# Side-chain replacements in a minibinder against an HTH cro/C1-type protein

The target is an HTH cro/C1-type domain-containing protein from Lactobacillales.

Target sequence: MSRIQECLIDYINNTDRTIHQISQESKINHSQLYRVASGERKNLGLQASFRLADALGVEINELREDEKDESRQ

Starting minibinder: GPPEEEVEILLDDAKAFVAYFRTLPRDKNGKIVMSKNQMKDALYFYRDNGYPAPGGVRIPMPPVSEEEIENAVEELALKFVEQLIEALQ

The two are predicted to dock like this:
């Protein structure tokens, strides 16, 4: 599971927030949030990532993909 | 106005919606278990997009306000979300 997917799913499971509300607050299209939640989309653009972090109440670094699995090149 | 190509764009959004809802947990009978918030999200999607039917046709939901969805989610879900659960089986 990607980091952005985990953060979104964890937020949805632990709050009364809907993807609809997150879409409104982050200004990210709801279809893209469904793709994040399903795992089809593993990254957002930089500005969208900042808006999502703000909407989820997390630091931007929590959305960063874990480099251990990709290993440093 | 491009009539037929717009159907393909709407189907792509429906695929994203379906892919998410297929990830949800299932009960002992194999039926998708939706939280209240997931029922609201399904209702918001249906309000804005309709739900998919055979042949790529979208069946529109009657006009429902955001307040109505938020305040009567269980009642509306009985009308519309049960069809979604059956379609995802």
């Amino acid at each position: 599971m990607s980091r952005i997917q985990e953060c979104l799913i964890d937020y949805i499971n632990n709050t009364d927030r809907t993807i609809h509300q997150i879409s409104q607050e982050s200004k990210i299209n709801h279809s893209q949030l469904y793709r994040v939640a399903s795992g089809e989309r593993k990254n957002l653009g930089l500005q969208a990532s900042f808006r999502l972090a703000d909407a989820l109440g997390v630091e931007i670094n929590e959305l960063r993909e874990d480099e251990k699995d990709e290993s440093r090149q | 106005g491009p009539p037929e190509e717009e159907v393909e764009i709407l189907l792509d959004d429906a695929k994203a919606f379906v892919a998410y809802f297929r990830t949800l947990p299932r009960d002992k009978n194999g039926k998708i278990v939706m939280s209240k918030n997931q029922m609201k999200d399904a209702l918001y999607f249906y309000r804005d997009n309709g739900y998919p039917a055979p042949g790529g046709v979208r069946i529109p939901m009657p006009p429902v306000s955001e307040e109505e969805i938020e305040n009567a989610v269980e009642e509306l879900a009985l009308k519309f979300v049960e069809q979604l659960i059956e379609a995802l089986q």

Every structure here is predicted, and each binding outcome is computed from the modelled interface, not measured.

## The first helix and the target surface around Y34

Mutant 1, D13P/Y20F/N37R, scores far below the starting design. In that design, binder D13 hydrogen-bonds to target S31 and forms a salt bridge with R35, while binder Y20, also on the first helix, rests against target I19, Y34 and A37. On the second helix, binder N37 hydrogen-bonds to the backbone of target D16 and touches T18.

The mutant cannot be placed reliably on the target, so its new contacts are unknown. Proline removes the carboxylate and tends to disrupt a helix, making it a plausible cause, but the three replacements are not separated here.

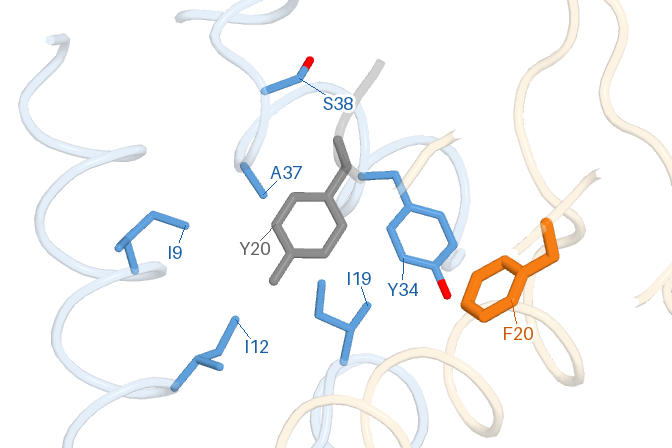
Y20F, laid onto the starting pose near target I19, Y34, A37 and S38, with the old side chain in gray, the new one in orange and target residues in blue. These views use one predicted model apiece and draw its polar contacts as dashes; the text follows the consensus of the predictions, so the two can differ.

Mutant 2, Y20F/G50N/A72G, is expected to enhance affinity over the starting design. Binder F20 keeps the contacts with target Y34 and A37 and exchanges I19 for S38, and binder A19 now meets target E40. Positions 50 and 72 lie in binder loops and make no lasting contact before or after.

A ring without a hydroxyl may suit this largely nonpolar patch, although the loop replacements could contribute through the fold. The result also suggests that Y20F alone does not account for mutant 1. All three replacements are carried forward in the best design so far.

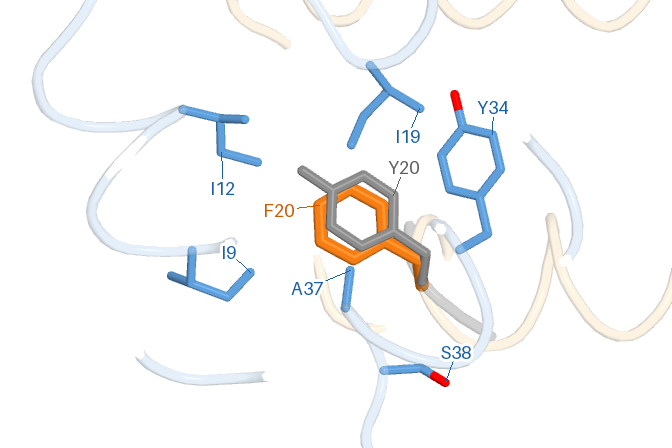
Y20F among target I9, I12, I19, Y34, A37 and S38.

For mutant 3, D13P/F20I/F21H, predicted affinity is far lower than for the best design so far. Beforehand, binder F20 and F21 both lie against target Y34, and binder D13 hydrogen-bonds to target S31. Afterwards, no dependable complex emerges. Isoleucine lacks a flat ring and histidine is more polar than phenylalanine, so the packing around Y34 may suffer, but the helical proline is again a sufficient suspect.

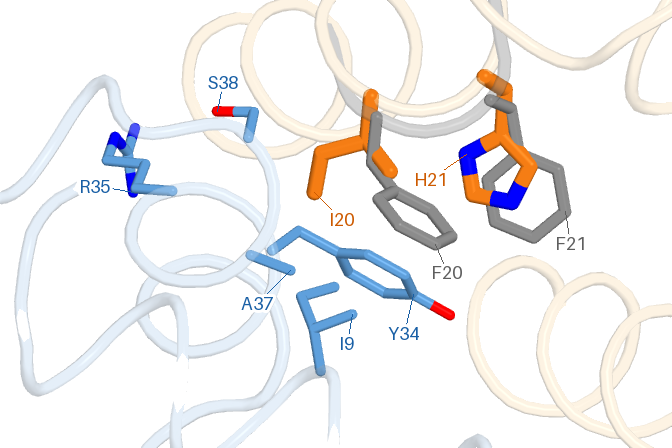
F20I and F21H, laid onto the earlier pose beside target I9, Y34, R35, A37 and S38.

Mutant 4, F17W, is predicted to be severely damaging. Binder F17 sits on the first helix against target Y34, and with tryptophan there the binding mode becomes uncertain. Since this single replacement preserves aromatic character, the likely difficulty is fitting the larger indole into a space suited to a phenyl ring.

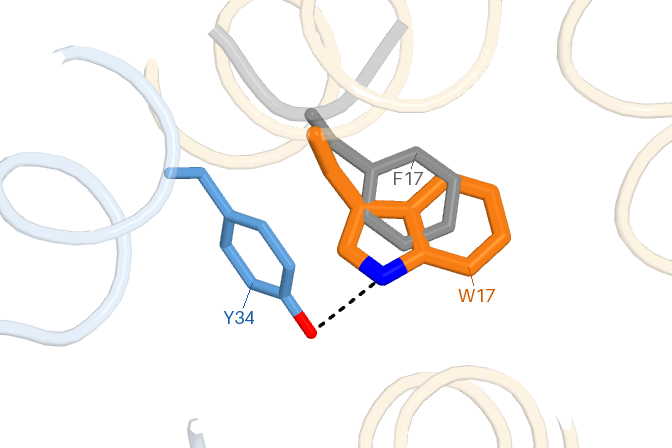
F17W next to target Y34.

## The second helix, facing target H20, H30 and Y34

Mutant 5, F21S/A42E/F45Y, scores far below the best design so far. Binder F21 contacts target Y34, binder F45 spans target H30 and Y34, and binder A42 has no stable partner on the target. The mutant yields no trustworthy placement. Serine removes one ring, tyrosine adds a hydroxyl to another, and glutamate puts a charge beside binder D41. Any of these could be responsible.

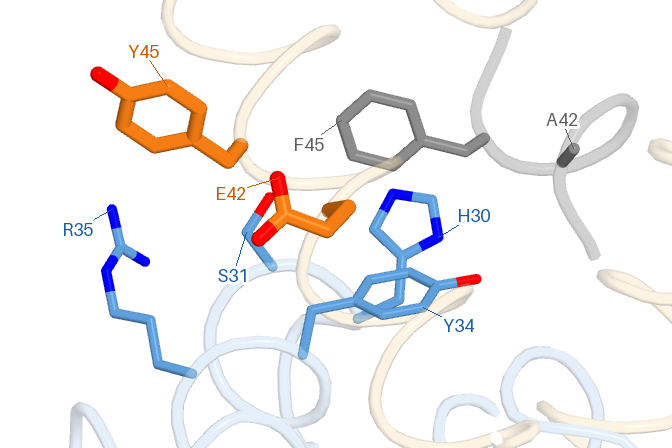
F45Y and A42E, laid onto the earlier pose with target H30, S31, Y34 and R35.

Mutant 6, Y44E, is expected to reduce affinity sharply. The ring of binder Y44 lies against target H20, and with glutamate the prediction no longer settles on a bound arrangement. This suggests that the histidine is better served by a broad packing surface than by a flexible acid.

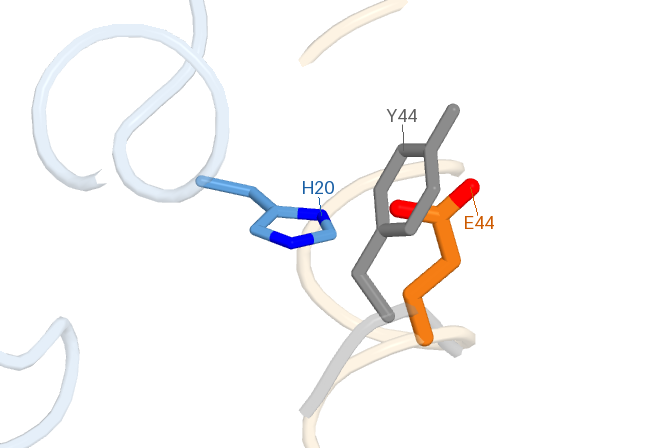
Y44E beside target H20.

## The fourth helix

Mutant 7, L78R, scores above the best design so far. Neither leucine nor arginine at this position on the binder's fourth helix holds a contact with the target, so the contacts do not explain the gain. An indirect effect on the fold or overall charge is possible. L78R is carried forward with Y20F/G50N/A72G.

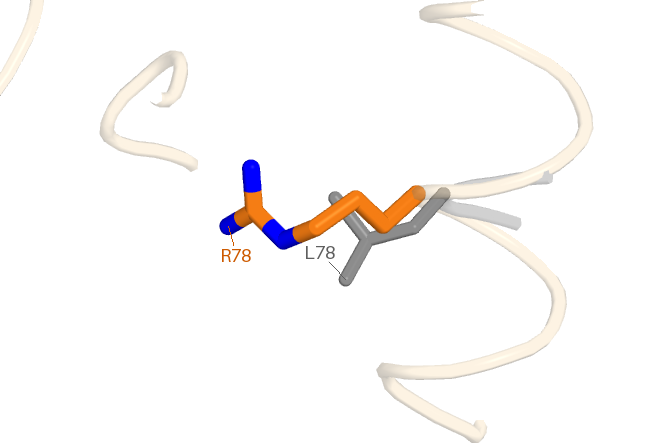
L78R, with no target residue near enough to be drawn.

## Rings and polar side chains along the two contact helices

Predicted affinity is much lower for mutant 8, F20Q. In the best design so far, binder F20 covers target Y34 and A37, whereas the glutamine variant has no reliable docked position. Both tyrosine and phenylalanine support a defined interface here, which suggests that a flexible amide cannot stand in for the ring.

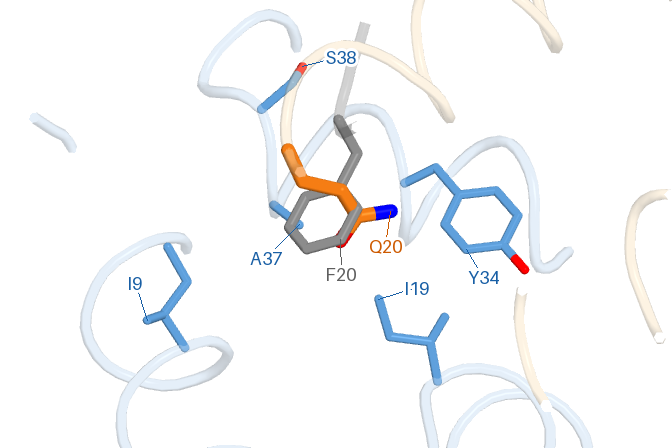
F20Q with target I9, I19, Y34, A37 and S38.

Mutant 9, D12Q, is expected to reduce affinity. Binder position 12, on the first helix, keeps its backbone hydrogen bond with target R35. Nearby, target S31 gains packing from binder D13 and loses it from binder A16.

As the hydrogen bond survives, the cost may come from removing a negative charge near the arginine. D12 forms a salt bridge with R35 in the starting model, though not in the best design so far, so this would be a looser electrostatic attraction.

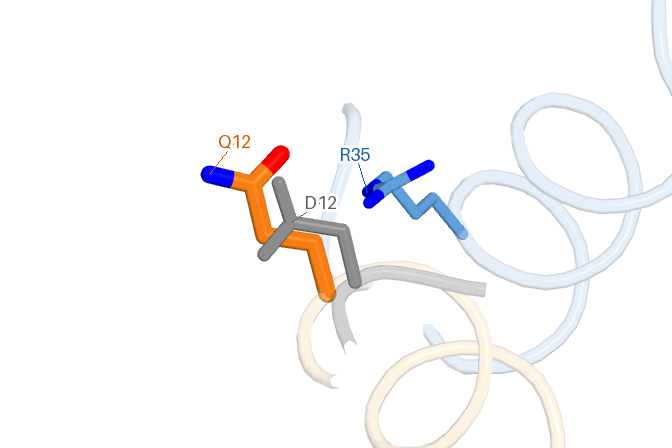
D12Q beside target R35.

Mutant 10, D13N/F21L/Y44R, is predicted to be strongly damaging. Binder N13 still hydrogen-bonds to target S31 and also packs against it, and binder R44 still lies against target H20. However, binder L21 loses the contact that F21 makes with target Y34, and the unchanged binder F45 loses Y34 as well.

The departure of two rings from Y34 is a plausible explanation. The mutant also removes an acid and adds a base opposite a target surface bearing arginines, so no single replacement can be blamed.

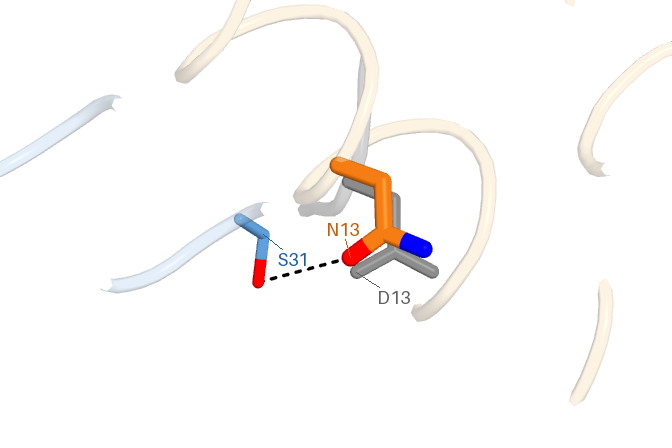
D13N beside target S31.

Mutant 11, R47D, scores below the best design so far. Binder R47, on the second helix, only grazes target H20, and aspartate makes no persistent contact. So small a contact change explains little. The shorter reach, the reversed charge or aspartate's weaker preference for helices might contribute.

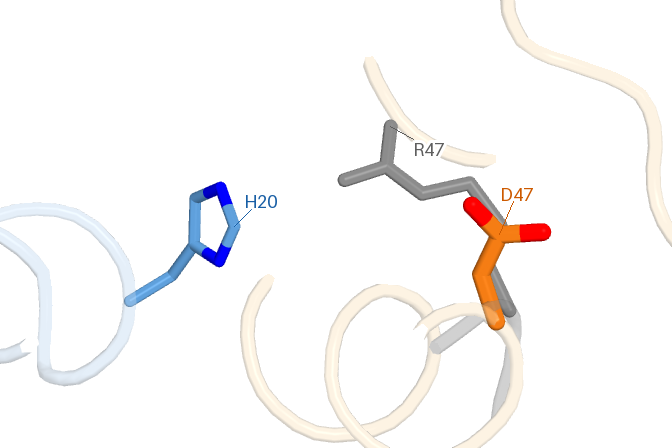
R47D near target H20.

## The middle of the first helix, opposite target S31, Y34 and R35

With mutant 12, F17Y, predicted affinity is far lower. Binder Y17 still touches target Y34, but the surrounding contacts shift. Binder D13, F20 and N37 gain packing against target S31, I12 and D16, respectively, while binder A16 loses target S31 and binder A19 loses target E40.

The added hydroxyl may force the helix to sit differently, or be buried without a partner. Together with F17W, this points to a site with little allowance for extra bulk or polarity. It also shows that new contacts need not mean a better predicted fit.

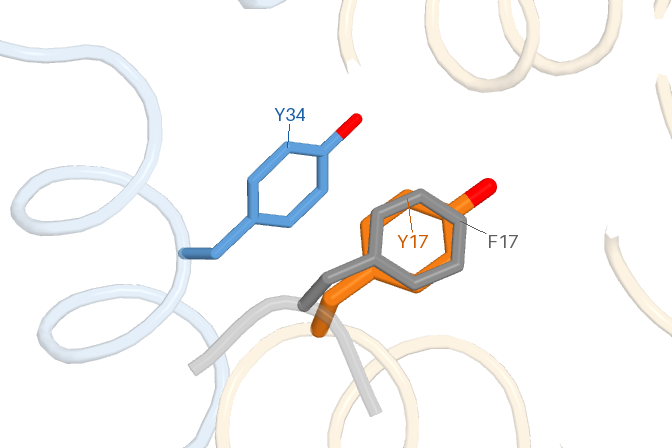
F17Y next to target Y34.

Mutant 13, A16D, is expected to reduce affinity greatly. Binder A16 nestles against target S31 and R35. Aspartate keeps both contacts and adds a salt bridge to R35, but it also comes close to the like charge of target E40. The backbone hydrogen bond between binder D12 and target R35 disappears, as does the contact of binder A19 with E40. Repulsion and added bulk apparently outweigh the new ion pair.

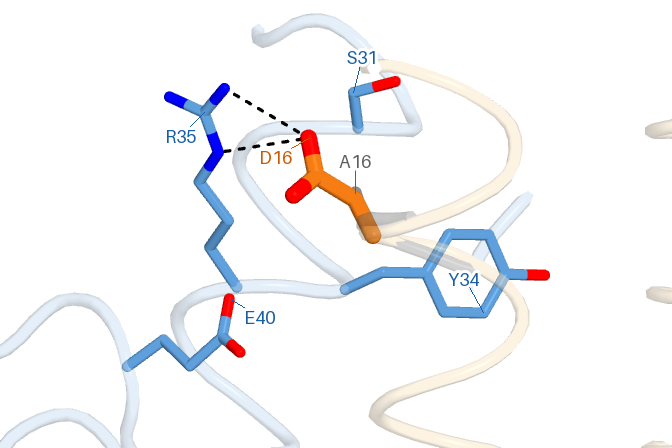
A16D among target S31, Y34, R35 and E40.

Mutant 14, A16G, scores far below the best design so far. Glycine only brushes target S31, Y34 and R35, and the contacts of binder A19 with target E40 and binder F45 with target Y34 are lost. The alanine methyl probably fills a small space that helps seat the binder, and glycine may also loosen the helix.

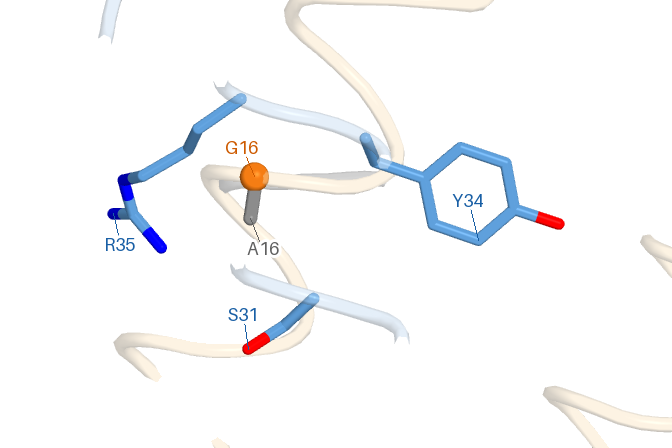
A16G with target S31, Y34 and R35.

## Binder D41 and the target backbone at I19 and H20

Mutant 15, F17V/D41E/F45H, is predicted to be highly damaging. Binder D41, on the second helix, fits against target T18 and I19 and hydrogen-bonds to the backbone of I19 and H20. These residues begin a target helix, where exposed amide groups typically welcome a carboxylate.

No convincing complex is found for the mutant. Glutamate keeps the charge but may be too long for that geometry. Its effect cannot be separated from replacing binder F17 and F45, both of which contact target Y34.

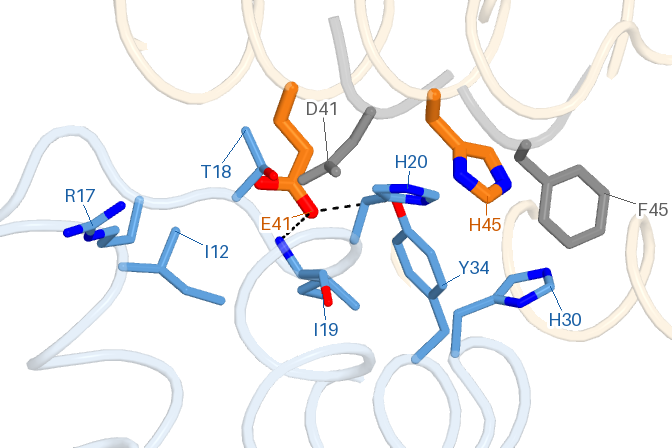
D41E and F45H with target T18, I19, H20, H30 and Y34.

Predicted affinity is far lower for mutant 16, D12E/A19W/D41L. The original binder residues meet target R35, E40 and the T18 to H20 stretch, respectively, and the mutant's position is too uncertain to assign contacts. A leucine side chain cannot accept the hydrogen bonds that D41 makes, and tryptophan may crowd target E40. This fits an important role for D41 without isolating it.

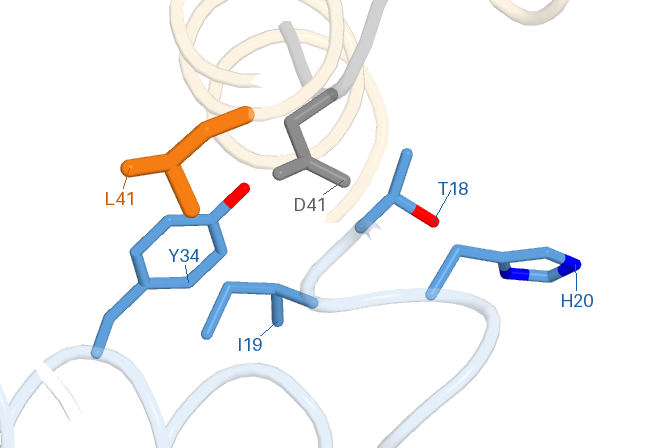
D41L near target T18, I19, H20 and Y34.

## Around target R35

Mutant 17, A16Y, scores far below the best design so far. Where alanine contacts target S31 and R35, tyrosine contacts R35 and E40, and binder D12 loses its backbone hydrogen bond with R35. The ring probably cannot occupy the space that holds the methyl. With aspartate and glycine also strongly disfavored, binder position 16 appears to select closely for size.

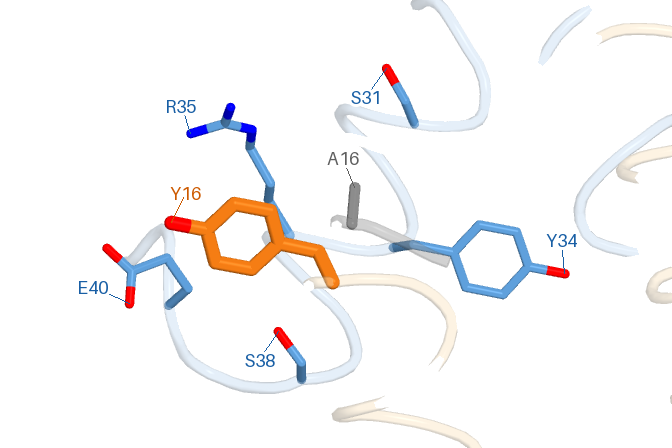
A16Y among target S31, Y34, R35, S38 and E40.

Mutant 18, D12N, is predicted to be damaging. The backbone hydrogen bond with target R35 remains, and binder D13 gains packing against target S31. Asparagine is nearly the same size as aspartate but neutral, so its agreement with D12Q strengthens the inference that negative charge helps here.

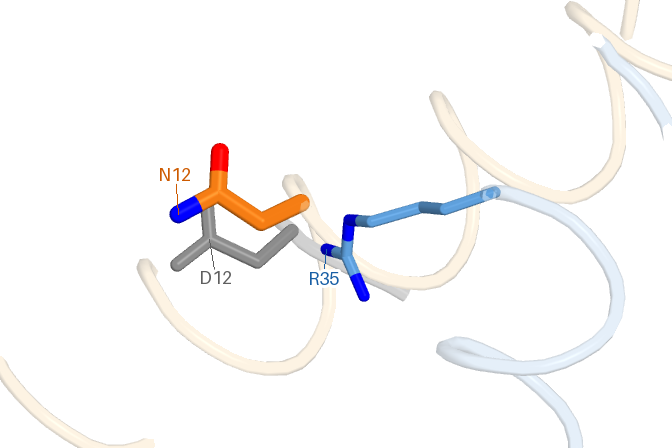
D12N beside target R35.

## The complete interface

The best design overall is mutant 7, which carries Y20F/G50N/A72G/L78R. Its predicted affinity is far higher than that of the starting design, and its interface is modelled with confidence.

Final sequence: GPPEEEVEILLDDAKAFVAFFRTLPRDKNGKIVMSKNQMKDALYFYRDNNYPAPGGVRIPMPPVSEEEIENGVEELARKFVEQLIEALQ

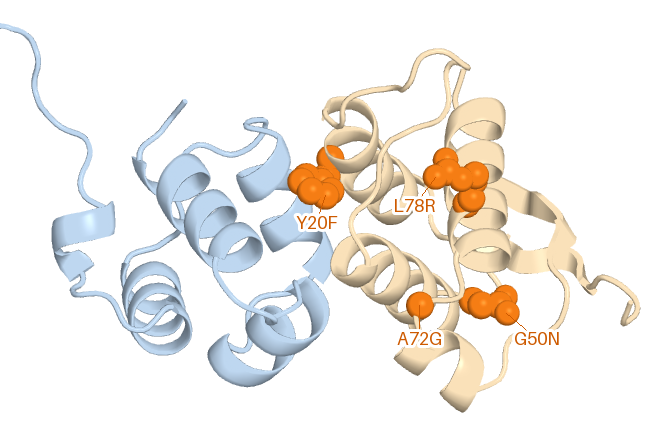
The final complex, with the target in pale blue, the binder in pale orange and side chains that differ from the start as orange spheres.

The predictions favor a binder that surrounds target Y34 with phenyl rings, here F17, F20 and F21 from the first helix and F45 from the second. The clearest evidence is at binder position 17, where tyrosine and tryptophan are both costly, and position 20, where glutamine is. Beside these rings, binder position 16 does best with alanine against target S31 and R35.

Around this center, the models favor an aspartate at binder position 12 near target R35, a ring at position 44 against target H20, and arginine over aspartate at position 47. The final design also keeps hydrogen bonds from binder D13 to target S31, binder N49 to target H30, and binder N37 and D41 to the target backbone, although none of these residues is tested alone. The replacements retained at positions 50, 72 and 78 make no steady target contact, and only L78R has a predicted benefit of its own.

The predictions argue against stripping rings from target Y34 or H20, enlarging or shrinking binder A16, placing an acid there close to target E40, and neutralizing binder D12. Proline in the first helix and changes to binder D41 are probably also best avoided, though that evidence comes only from combined replacements.